Replacements in a nanobody designed against an Ahniella affigens ATPase

The target was an ATPase from Ahniella affigens, or possibly one domain of it. Its binding site combined hydrophobic side chains from strands and helix with loops whose backbone was available for hydrogen bonding.

Target sequence: MTHSLTIERRLPGPLERVWRYVADSELRSQWLAAGDLVPKPDAALELVWRNDQLSEATDLRPAGFAEVSSAVCTILSIEPPRHLRFDWPGVGEVTIDLSESSAGVLLRLTHRAIPNLAMRHMVGAGWHAHLDILVALIDGTQAPSFWSHWQTLKRQYESAANT

Starting nanobody (VHH) sequence: QVQLVESGGGSVQAGGSLRLSCAASGTTGSIAVMGWFRQAPGKEREGVAALMLMFGLSYYADSVKGRFTVSLDNAKNTVYLQMNSLKPEDTALYYCAAVRGIRSDDPFGLDYDYWGQGTQVTVSA

A model of the two together, with the target as the first chain:
Amino acid sequence: MTHSLTIERRLPGPLERVWRYVADSELRSQWLAAGDLVPKPDAALELVWRNDQLSEATDLRPAGFAEVSSAVCTILSIEPPRHLRFDWPGVGEVTIDLSESSAGVLLRLTHRAIPNLAMRHMVGAGWHAHLDILVALIDGTQAPSFWSHWQTLKRQYESAANT
Amino acid sequence: QVQLVESGGGSVQAGGSLRLSCAASGTTGSIAVMGWFRQAPGKEREGVAALMLMFGLSYYADSVKGRFTVSLDNAKNTVYLQMNSLKPEDTALYYCAAVRGIRSDDPFGLDYDYWGQGTQVTVSA
Repeated sequence: MTHSLTIERRLPGPLERVWRYVADSELRSQWLAAGDLVPKPDAALELVWRNDQLSEATDLRPAGFAEVSSAVCTILSIEPPRHLRFDWPGVGEVTIDLSESSAGVLLRLTHRAIPNLAMRHMVGAGWHAHLDILVALIDGTQAPSFWSHWQTLKRQYESAANT
Repeated sequence: QVQLVESGGGSVQAGGSLRLSCAASGTTGSIAVMGWFRQAPGKEREGVAALMLMFGLSYYADSVKGRFTVSLDNAKNTVYLQMNSLKPEDTALYYCAAVRGIRSDDPFGLDYDYWGQGTQVTVSA
């Protein structure tokens, strides 16, 4: 049995600015992960997380987490400035779609084929926390510190599954 | 290329404790899972504990749950296996293993990319 999730965020535009935070390694590292993106199907996308850098100095990494984590993903489809889909081996398939409206930019993240519920809690809380940081960056507001925010969200995801 | 070196094995009486260490070196930044496996004479190698480093998730074989704990020391690039309440049936050669990708299979699959040489644990009745 596999699991899926969808998370949406509304962001100020323009669309191309939001896309740069998805596509550009330096900008993406400020909320998610570094890694050069070659905009071609079948290209490798190596994502490198350094979540301590998204956290305040007093917000310590929990036990069991590596300080640096990476994954070699594969781009499945990409249509700049509005669509990226990639395979994350062993974790699932991620799609990021951007669309414009009069209210700004809607970012929709879908993560499907998540292998088990424990991982769904982890990546669900992970995406939620990372996307909250992205929103804060683009809005110019104070971002939450990643590790404590993620731990709070993980407890919420675990509680929702028990209802 | 990753090298894994186990240490901390030895002999202990039933009910005792040991802590195994697995020091990793080389290109360790993309290791996704570190696992502990064991093999008793005449038996197949079996998974004992695993730590998924990207997500901080630990897994345990049913036979060791509540007695064994896997942990990570990032500064030393070392994974530990704390083994408490040891039983004679825990006697085995203990291997550390690492794999770069997360698999959708059981975390105790034997197709890990890198293996240490093993450290012997002997538990007397």

All structures and outcomes here came from computation, and none was measured. Residues are numbered sequentially along each chain, not by an antibody scheme, and every replacement was in the binder.

The starting nanobody relied mainly on CDR2, the second of its three binding loops. Its Met54 lay against target Trp49, Ser69, Ser70 and Trp88, while its Phe55 nestled among target Trp88, Val91, Met119, Met122 and Val123. Binder Leu53 and framework Asn74 hydrogen-bonded to the target loop spanning Gly64 to Glu67. This design served as the current lead at the outset.

Variant 1. With L57I+S104K, predicted affinity fell sharply. Binder Leu57 had rested on target Met122, and Ser104 in CDR3 had grazed target Gly90. The variant could not be placed reliably, so its contacts were unknown. Either isoleucine's branch near the backbone or lysine's length and charge may have disturbed the fit.

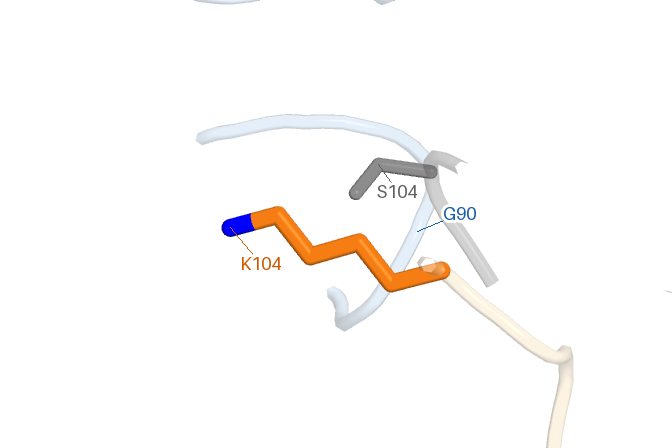
Binder S104K is shown near target Gly90, with the old side chain gray, the new one orange and the target blue. These views use one predicted model apiece and draw its polar contacts as dashes; some don't hold up in repeat predictions, and the text doesn't count them.

Variant 2. S30D+L51Y+L53F+G56N gave a poorer predicted binder. The pose shifted: binder Asp30 met target Val68, Tyr51 hydrogen-bonded to the backbone of target Gly64, and Asn56 leaned on target Phe65. Binder Phe53 touched target Ala66 but lacked leucine's backbone bond to it, and binder Asn74 lost its bond to target Phe65. New backbone bonds elsewhere apparently did not repay these losses.

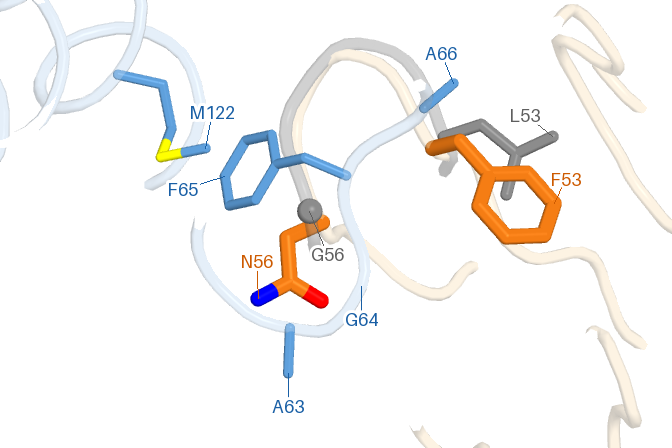
Binder L53F and G56N appear with target Gly64, Phe65 and Ala66.

Variant 3. The calculation strongly disfavored L53Y+I102P and found no dependable binding mode. Binder Leu53 had bonded to target Ala66, and Ile102 had covered target Gly90 and Val91. Tyrosine may have crowded the target loop, while proline, which restricts the backbone, may have reshaped CDR3.

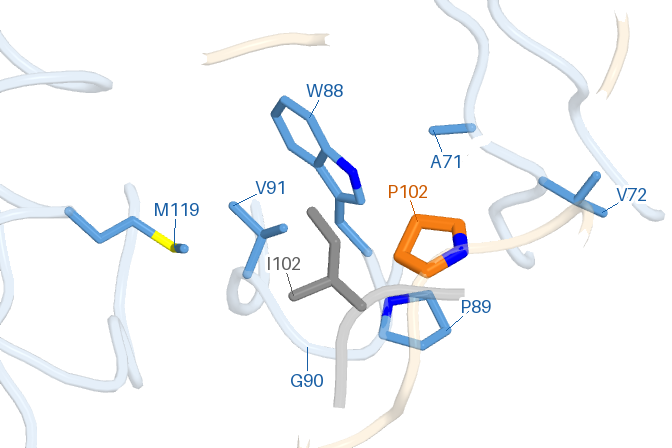
Binder I102P is drawn with target Trp88, Pro89, Gly90 and Val91.

Variant 4. M54A+I102Y was predicted to be highly damaging, and the nanobody's placement became uncertain. Alanine was probably too short to fill the space binder Met54 had occupied beside target Trp49 and Trp88. A tyrosine ring could also have been awkward where binder Ile102 had met target Val91.

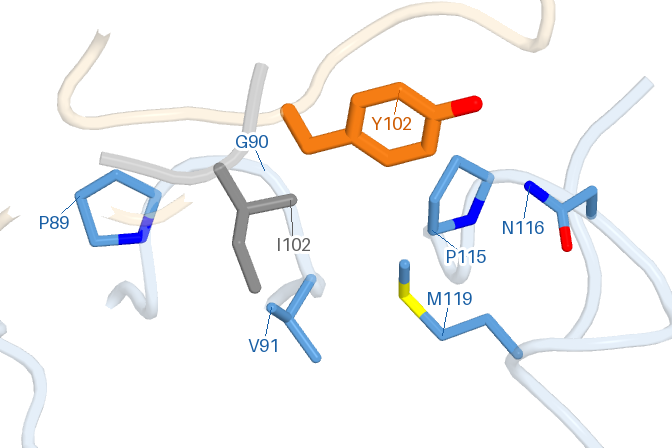
Binder I102Y is seen alongside target Gly90, Val91, Asn116 and Met119.

Variant 5. With I31L+M34I+L53A+L110K, predicted affinity rose, and this became the current lead. Binder Ala53 kept the backbone bond to target Ala66 and now also sat against that residue, although framework Leu72 left target Gly64. Binder positions 31, 34 and 110 made no lasting contact before or after. A methyl group plausibly fitted the target loop more neatly than leucine, but the other three replacements could have helped indirectly.

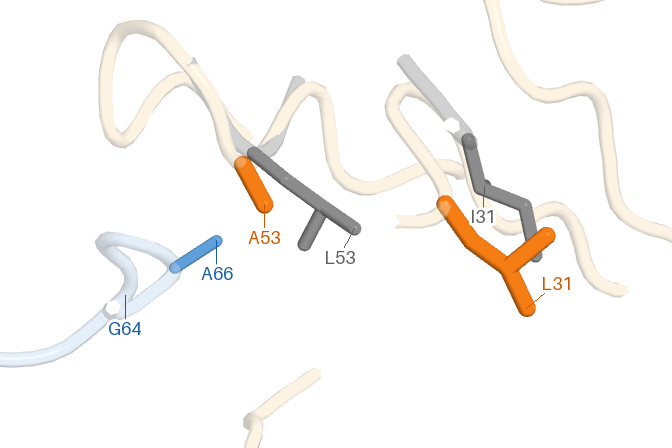
Binder L53A and I31L are shown with target Gly64 and Ala66.

Variant 6. F55K+G56Y+L57Q+S104T produced a far poorer predicted binder with no trustworthy pose. Binder Phe55 and Leu57 had covered hydrophobic surface around target Met122, where burying charged or polar groups would probably cost them favorable interactions with water. Binder Gly56 and Ser104 had only skimmed the target, though larger residues there may have added crowding.

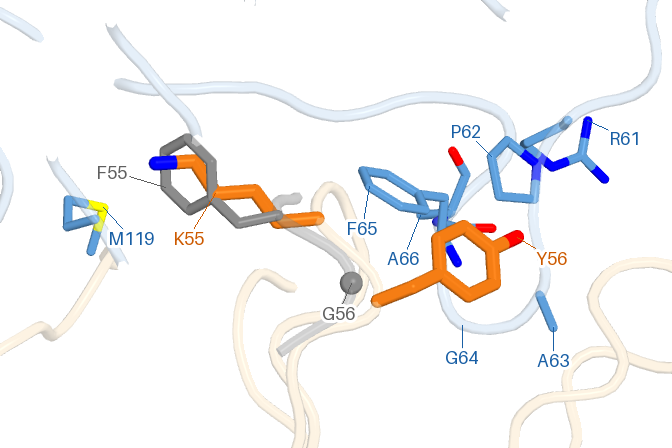
Binder F55K and G56Y are overlaid on the earlier pose near target Gly64, Phe65 and Met119.

Variant 7. Predicted affinity dropped steeply with A53S+F55L+L57E+D105G, and no reliable complex emerged. Leucine lacked the broad ring of binder Phe55, and glutamate put a charge where binder Leu57 had met target Met122. Either might explain the result, as might altering binder Ala53 beside target Ala66, or Asp105 at the edge of target Pro115 and Asn116.

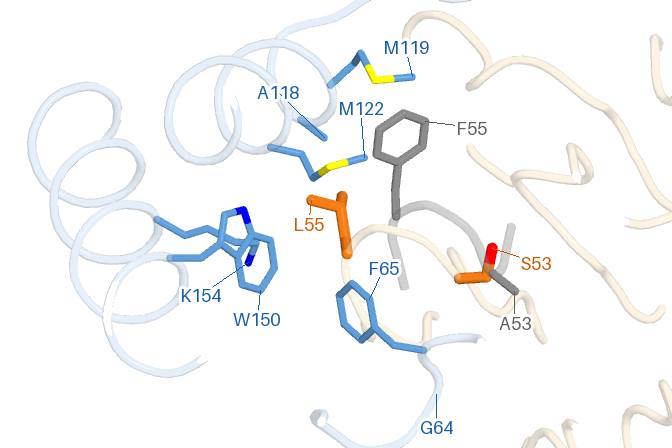
Binder F55L and A53S appear with target Gly64, Phe65, Met119 and Met122.

Variant 8. S30N+R100N was heavily disfavored by the calculation. In the current lead, binder Ser30 in CDR1 hydrogen-bonded to the backbone of target Val68, whereas Asn30 bonded to target Ser70. Binder Asn100 lost arginine's faint contact with that same serine. These modest changes did not readily explain so large a fall.

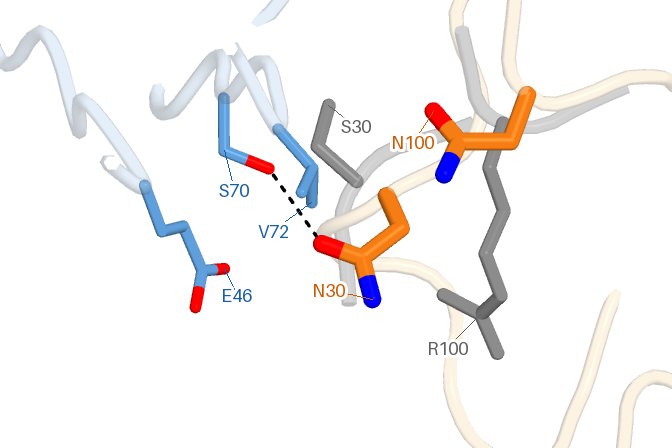
Binder S30N and R100N are drawn near target Glu46, Ser70 and Val72, with the old binder overlaid on the new pose.

Variant 9. G56V+L57I lowered predicted affinity greatly and left the pose unresolved. Binder Gly56 had brushed target Gly64 and Phe65, next to the contact between binder Leu57 and target Met122. Valine and isoleucine both branch at the first side-chain carbon, so the pair may have denied CDR2 the shape it needed.

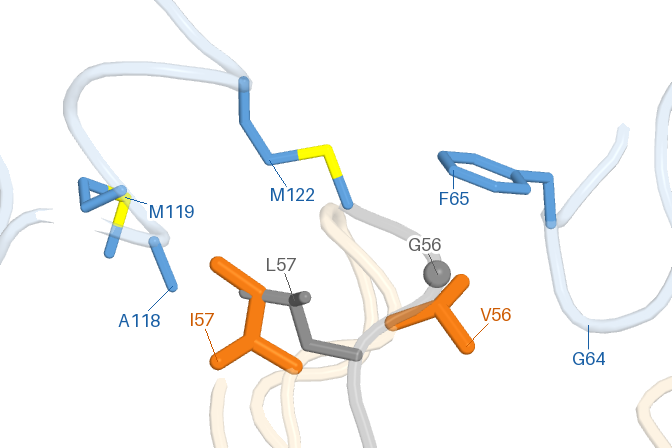
Binder L57I and G56V are shown with target Gly64, Phe65 and Met122.

Variant 10. L51I+R100Y made a much poorer predicted binder. Binder Ile51 only grazed target Gly64, where leucine had sat closely, and Tyr100 stayed as marginal to target Ser70 as arginine had been. In the framework, Leu72 lost target Ala66, and Asn74 lost both its bond and its packing with target Glu67. A loosened hold on this loop was a likely cause.

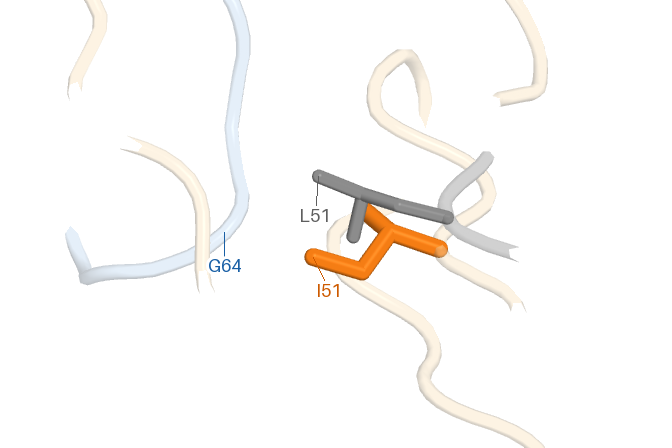
Binder L51I is seen beside target Gly64.

Variant 11. F55L+G56K was predicted to be severely damaging, with no credible placement on the target. Although hydrophobic, leucine may not have spanned the patch from target Trp88 to Val123 as binder Phe55 had. Lysine also added bulk and charge where glycine had skirted target Gly64 and Phe65, so the two effects could not be separated.

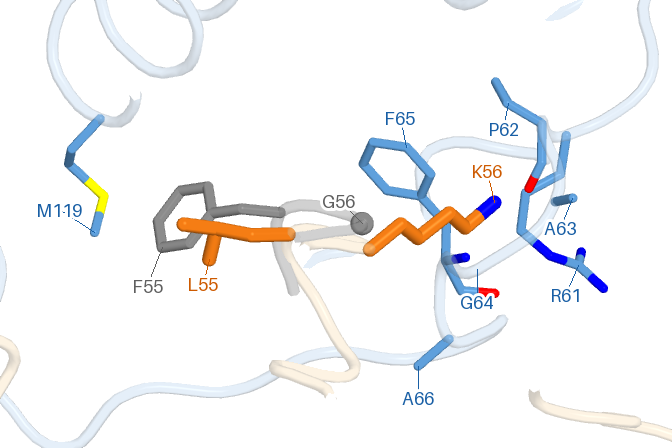
Binder F55L and G56K are overlaid on the earlier pose near target Gly64, Phe65 and Met119.

Variant 12. The calculation disfavored A53T+I102L. Binder Thr53 retained the backbone bond to target Ala66 but lost alanine's close fit against it. Binder Leu102 kept target Gly90 and exchanged Val91 for Met119, which binder Met52 also engaged. The extra contact with that methionine seemed a poor trade for the original packing.

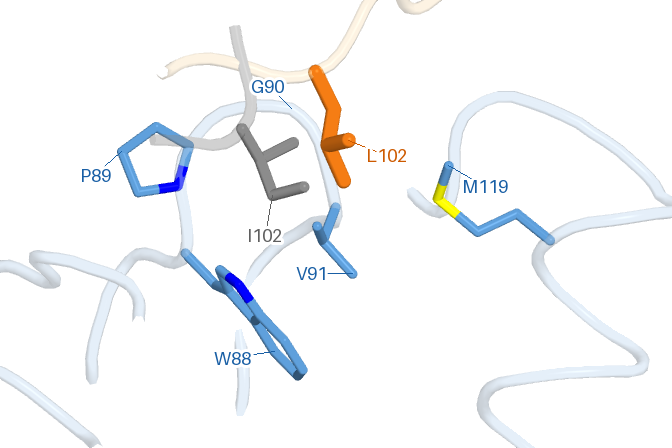
Binder I102L appears with target Gly90, Val91 and Met119.

Variant 13. With M52I+F55I+L57Y+I102M, predicted affinity fell far, and the binding mode was uncertain. Binder Met52 had only brushed target Met119, but binder Phe55, Leu57 and Ile102 had together covered much of the hydrophobic patch. The new residues were all largely nonpolar, suggesting that shape mattered as well as hydrophobicity.

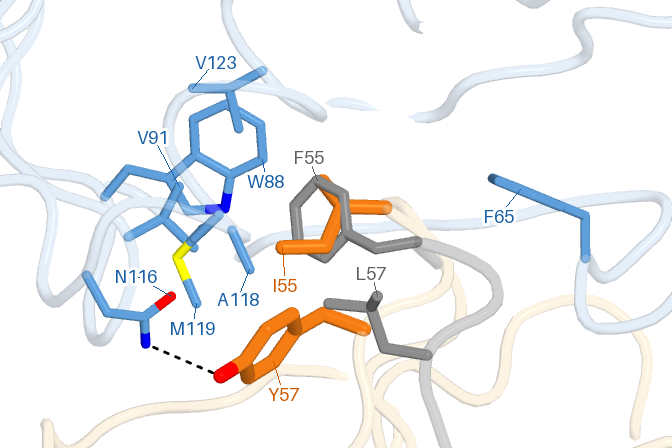
Binder F55I and L57Y are drawn with target Trp88, Val91, Met119 and Val123.

Variant 14. T28I+A32G was favored by the calculation and became the current lead. Neither CDR1 position touched the target consistently, before or after. Elsewhere, binder Gly29 gained a backbone-to-backbone bond with target Ser70, and binder Ser104 and Asp105 both hydrogen-bonded to target Asn116. The replacements presumably acted indirectly, by changing how the loops settled.

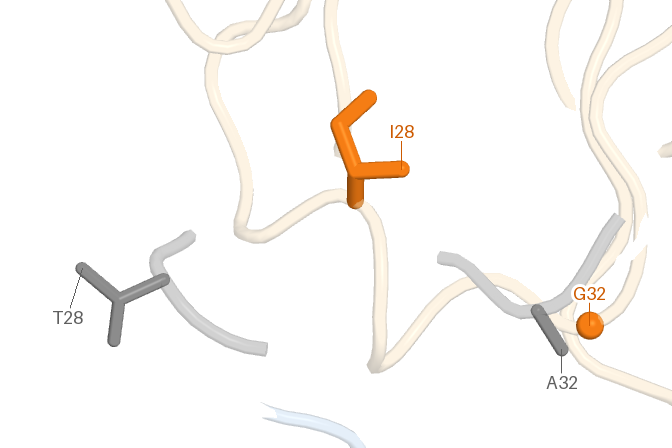
Binder T28I and A32G are shown with the old binder overlaid on the new pose and no target residue near enough to draw.

Variant 15. M52I+G101V gave a better predicted binder and was carried forward as the current lead. Binder Val101 rested on target Pro89, where glycine had made no stable contact. Binder Ile52 gave up methionine's slight touch on target Met119, and Ile102 lost target Gly90 while keeping Val91. Valine against the nonpolar proline ring plausibly outweighed those losses.

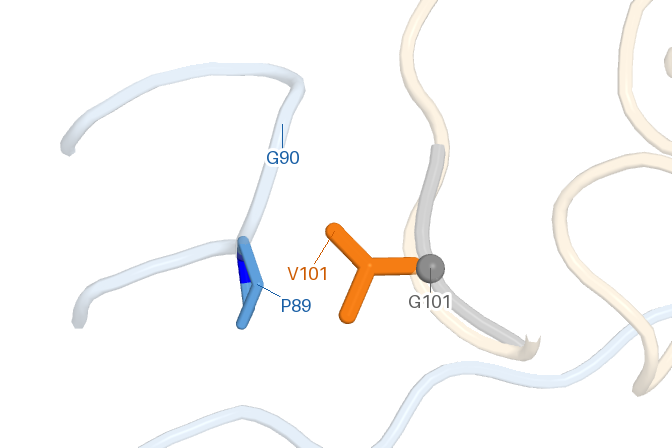
Binder G101V is seen beside target Pro89 and Gly90.

Variant 16. M54A+I102Y, now made in the current lead, sharply reduced predicted affinity. Of methionine's four partners, binder Ala54 kept only target Trp88, while Tyr102 traded target Val91 for a backbone hydrogen bond to Asn116. The pose moved, and binder Gly56 and Leu57 engaged the target loop, but Ala53 lost target Ala66 and Gly29 lost target Ser70. This suggested that one or both original side chains had anchored the nanobody.

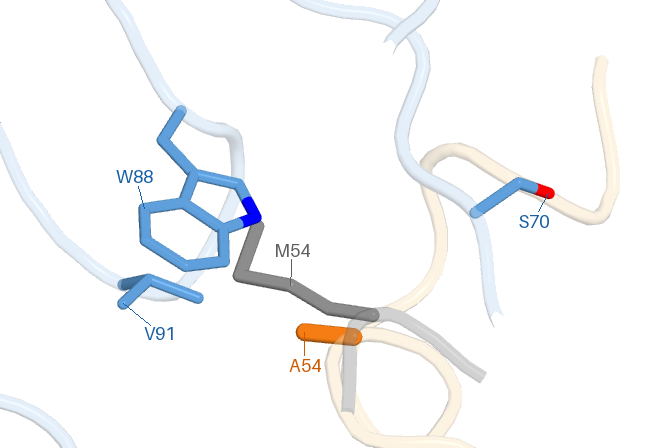
Binder M54A appears near target Ser70, Trp88 and Val91, with the old binder overlaid on the new pose.

Variant 17. S30A+D105Y was predicted to be very damaging. Binder position 30 remained peripheral. Binder Tyr105 kept target Pro115 and reached Met119, but neither it nor Ser104 bonded to target Asn116, and binder Ile102 slipped from target Val91 to Gly90. The added nonpolar contact apparently could not replace the paired hydrogen bonds.

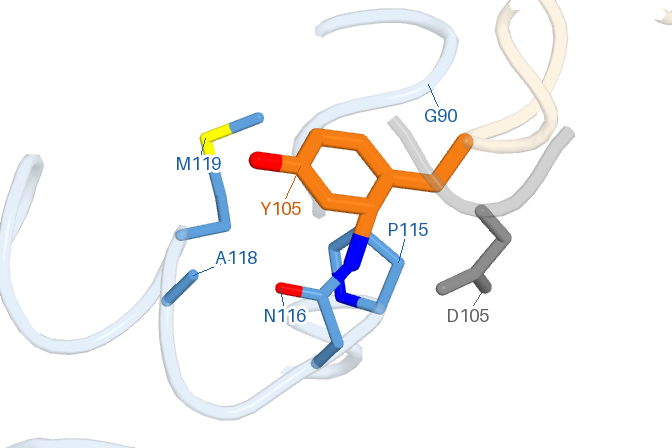
Binder D105Y is drawn with target Pro115, Asn116 and Met119.

Variant 15 was the best design overall and a far better predicted binder than the start. It carried T28I+I31L+A32G+M34I+M52I+L53A+G101V+L110K, and its interface was modelled with confidence.

Final sequence: QVQLVESGGGSVQAGGSLRLSCAASGTIGSLGVIGWFRQAPGKEREGVAALIAMFGLSYYADSVKGRFTVSLDNAKNTVYLQMNSLKPEDTALYYCAAVRVIRSDDPFGKDYDYWGQGTQVTVSA

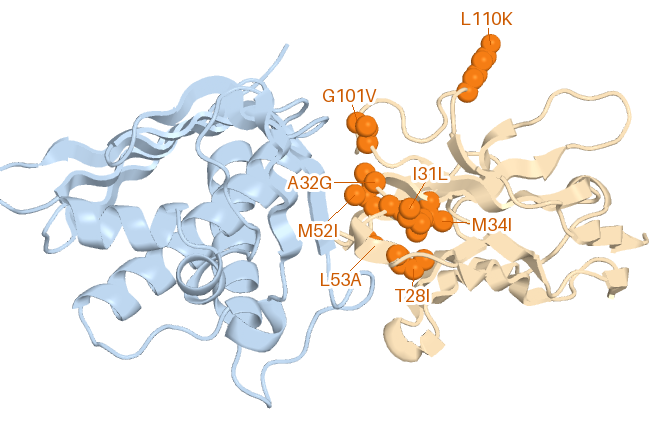
The whole final complex shows the target in pale blue, the binder in pale orange and the side chains that differ from the start as orange spheres.

Against this target, the predictions favored a hydrophobic core of particular shape. It used a long, flexible Met54 against target Trp49 and Trp88, an aromatic Phe55 between target strand and helix, Leu57 on target Met122 and Ile102 on target Val91. Every variant altering one of these four binder residues was disfavored, although none altered one alone.

Around that core, the favored design had a small Ala53 against target Ala66, glycine at binder position 56 and a compact, nonpolar Val101 on target Pro89. Hydrogen bonds lined the rim, from binder Asn74 to the backbone of target Phe65 and Glu67, from binder Gly29 to target Ser70, and from the short, polar binder residues Ser104 and Asp105 to target Asn116.

The predictions argued against charging, shortening or reshaping the core side chains, adding bulk at binder positions 53 and 56, and trading rim hydrogen bonds for larger rings. They favored keeping the core intact and adjusting its surroundings, including loop residues with no steady target contact of their own.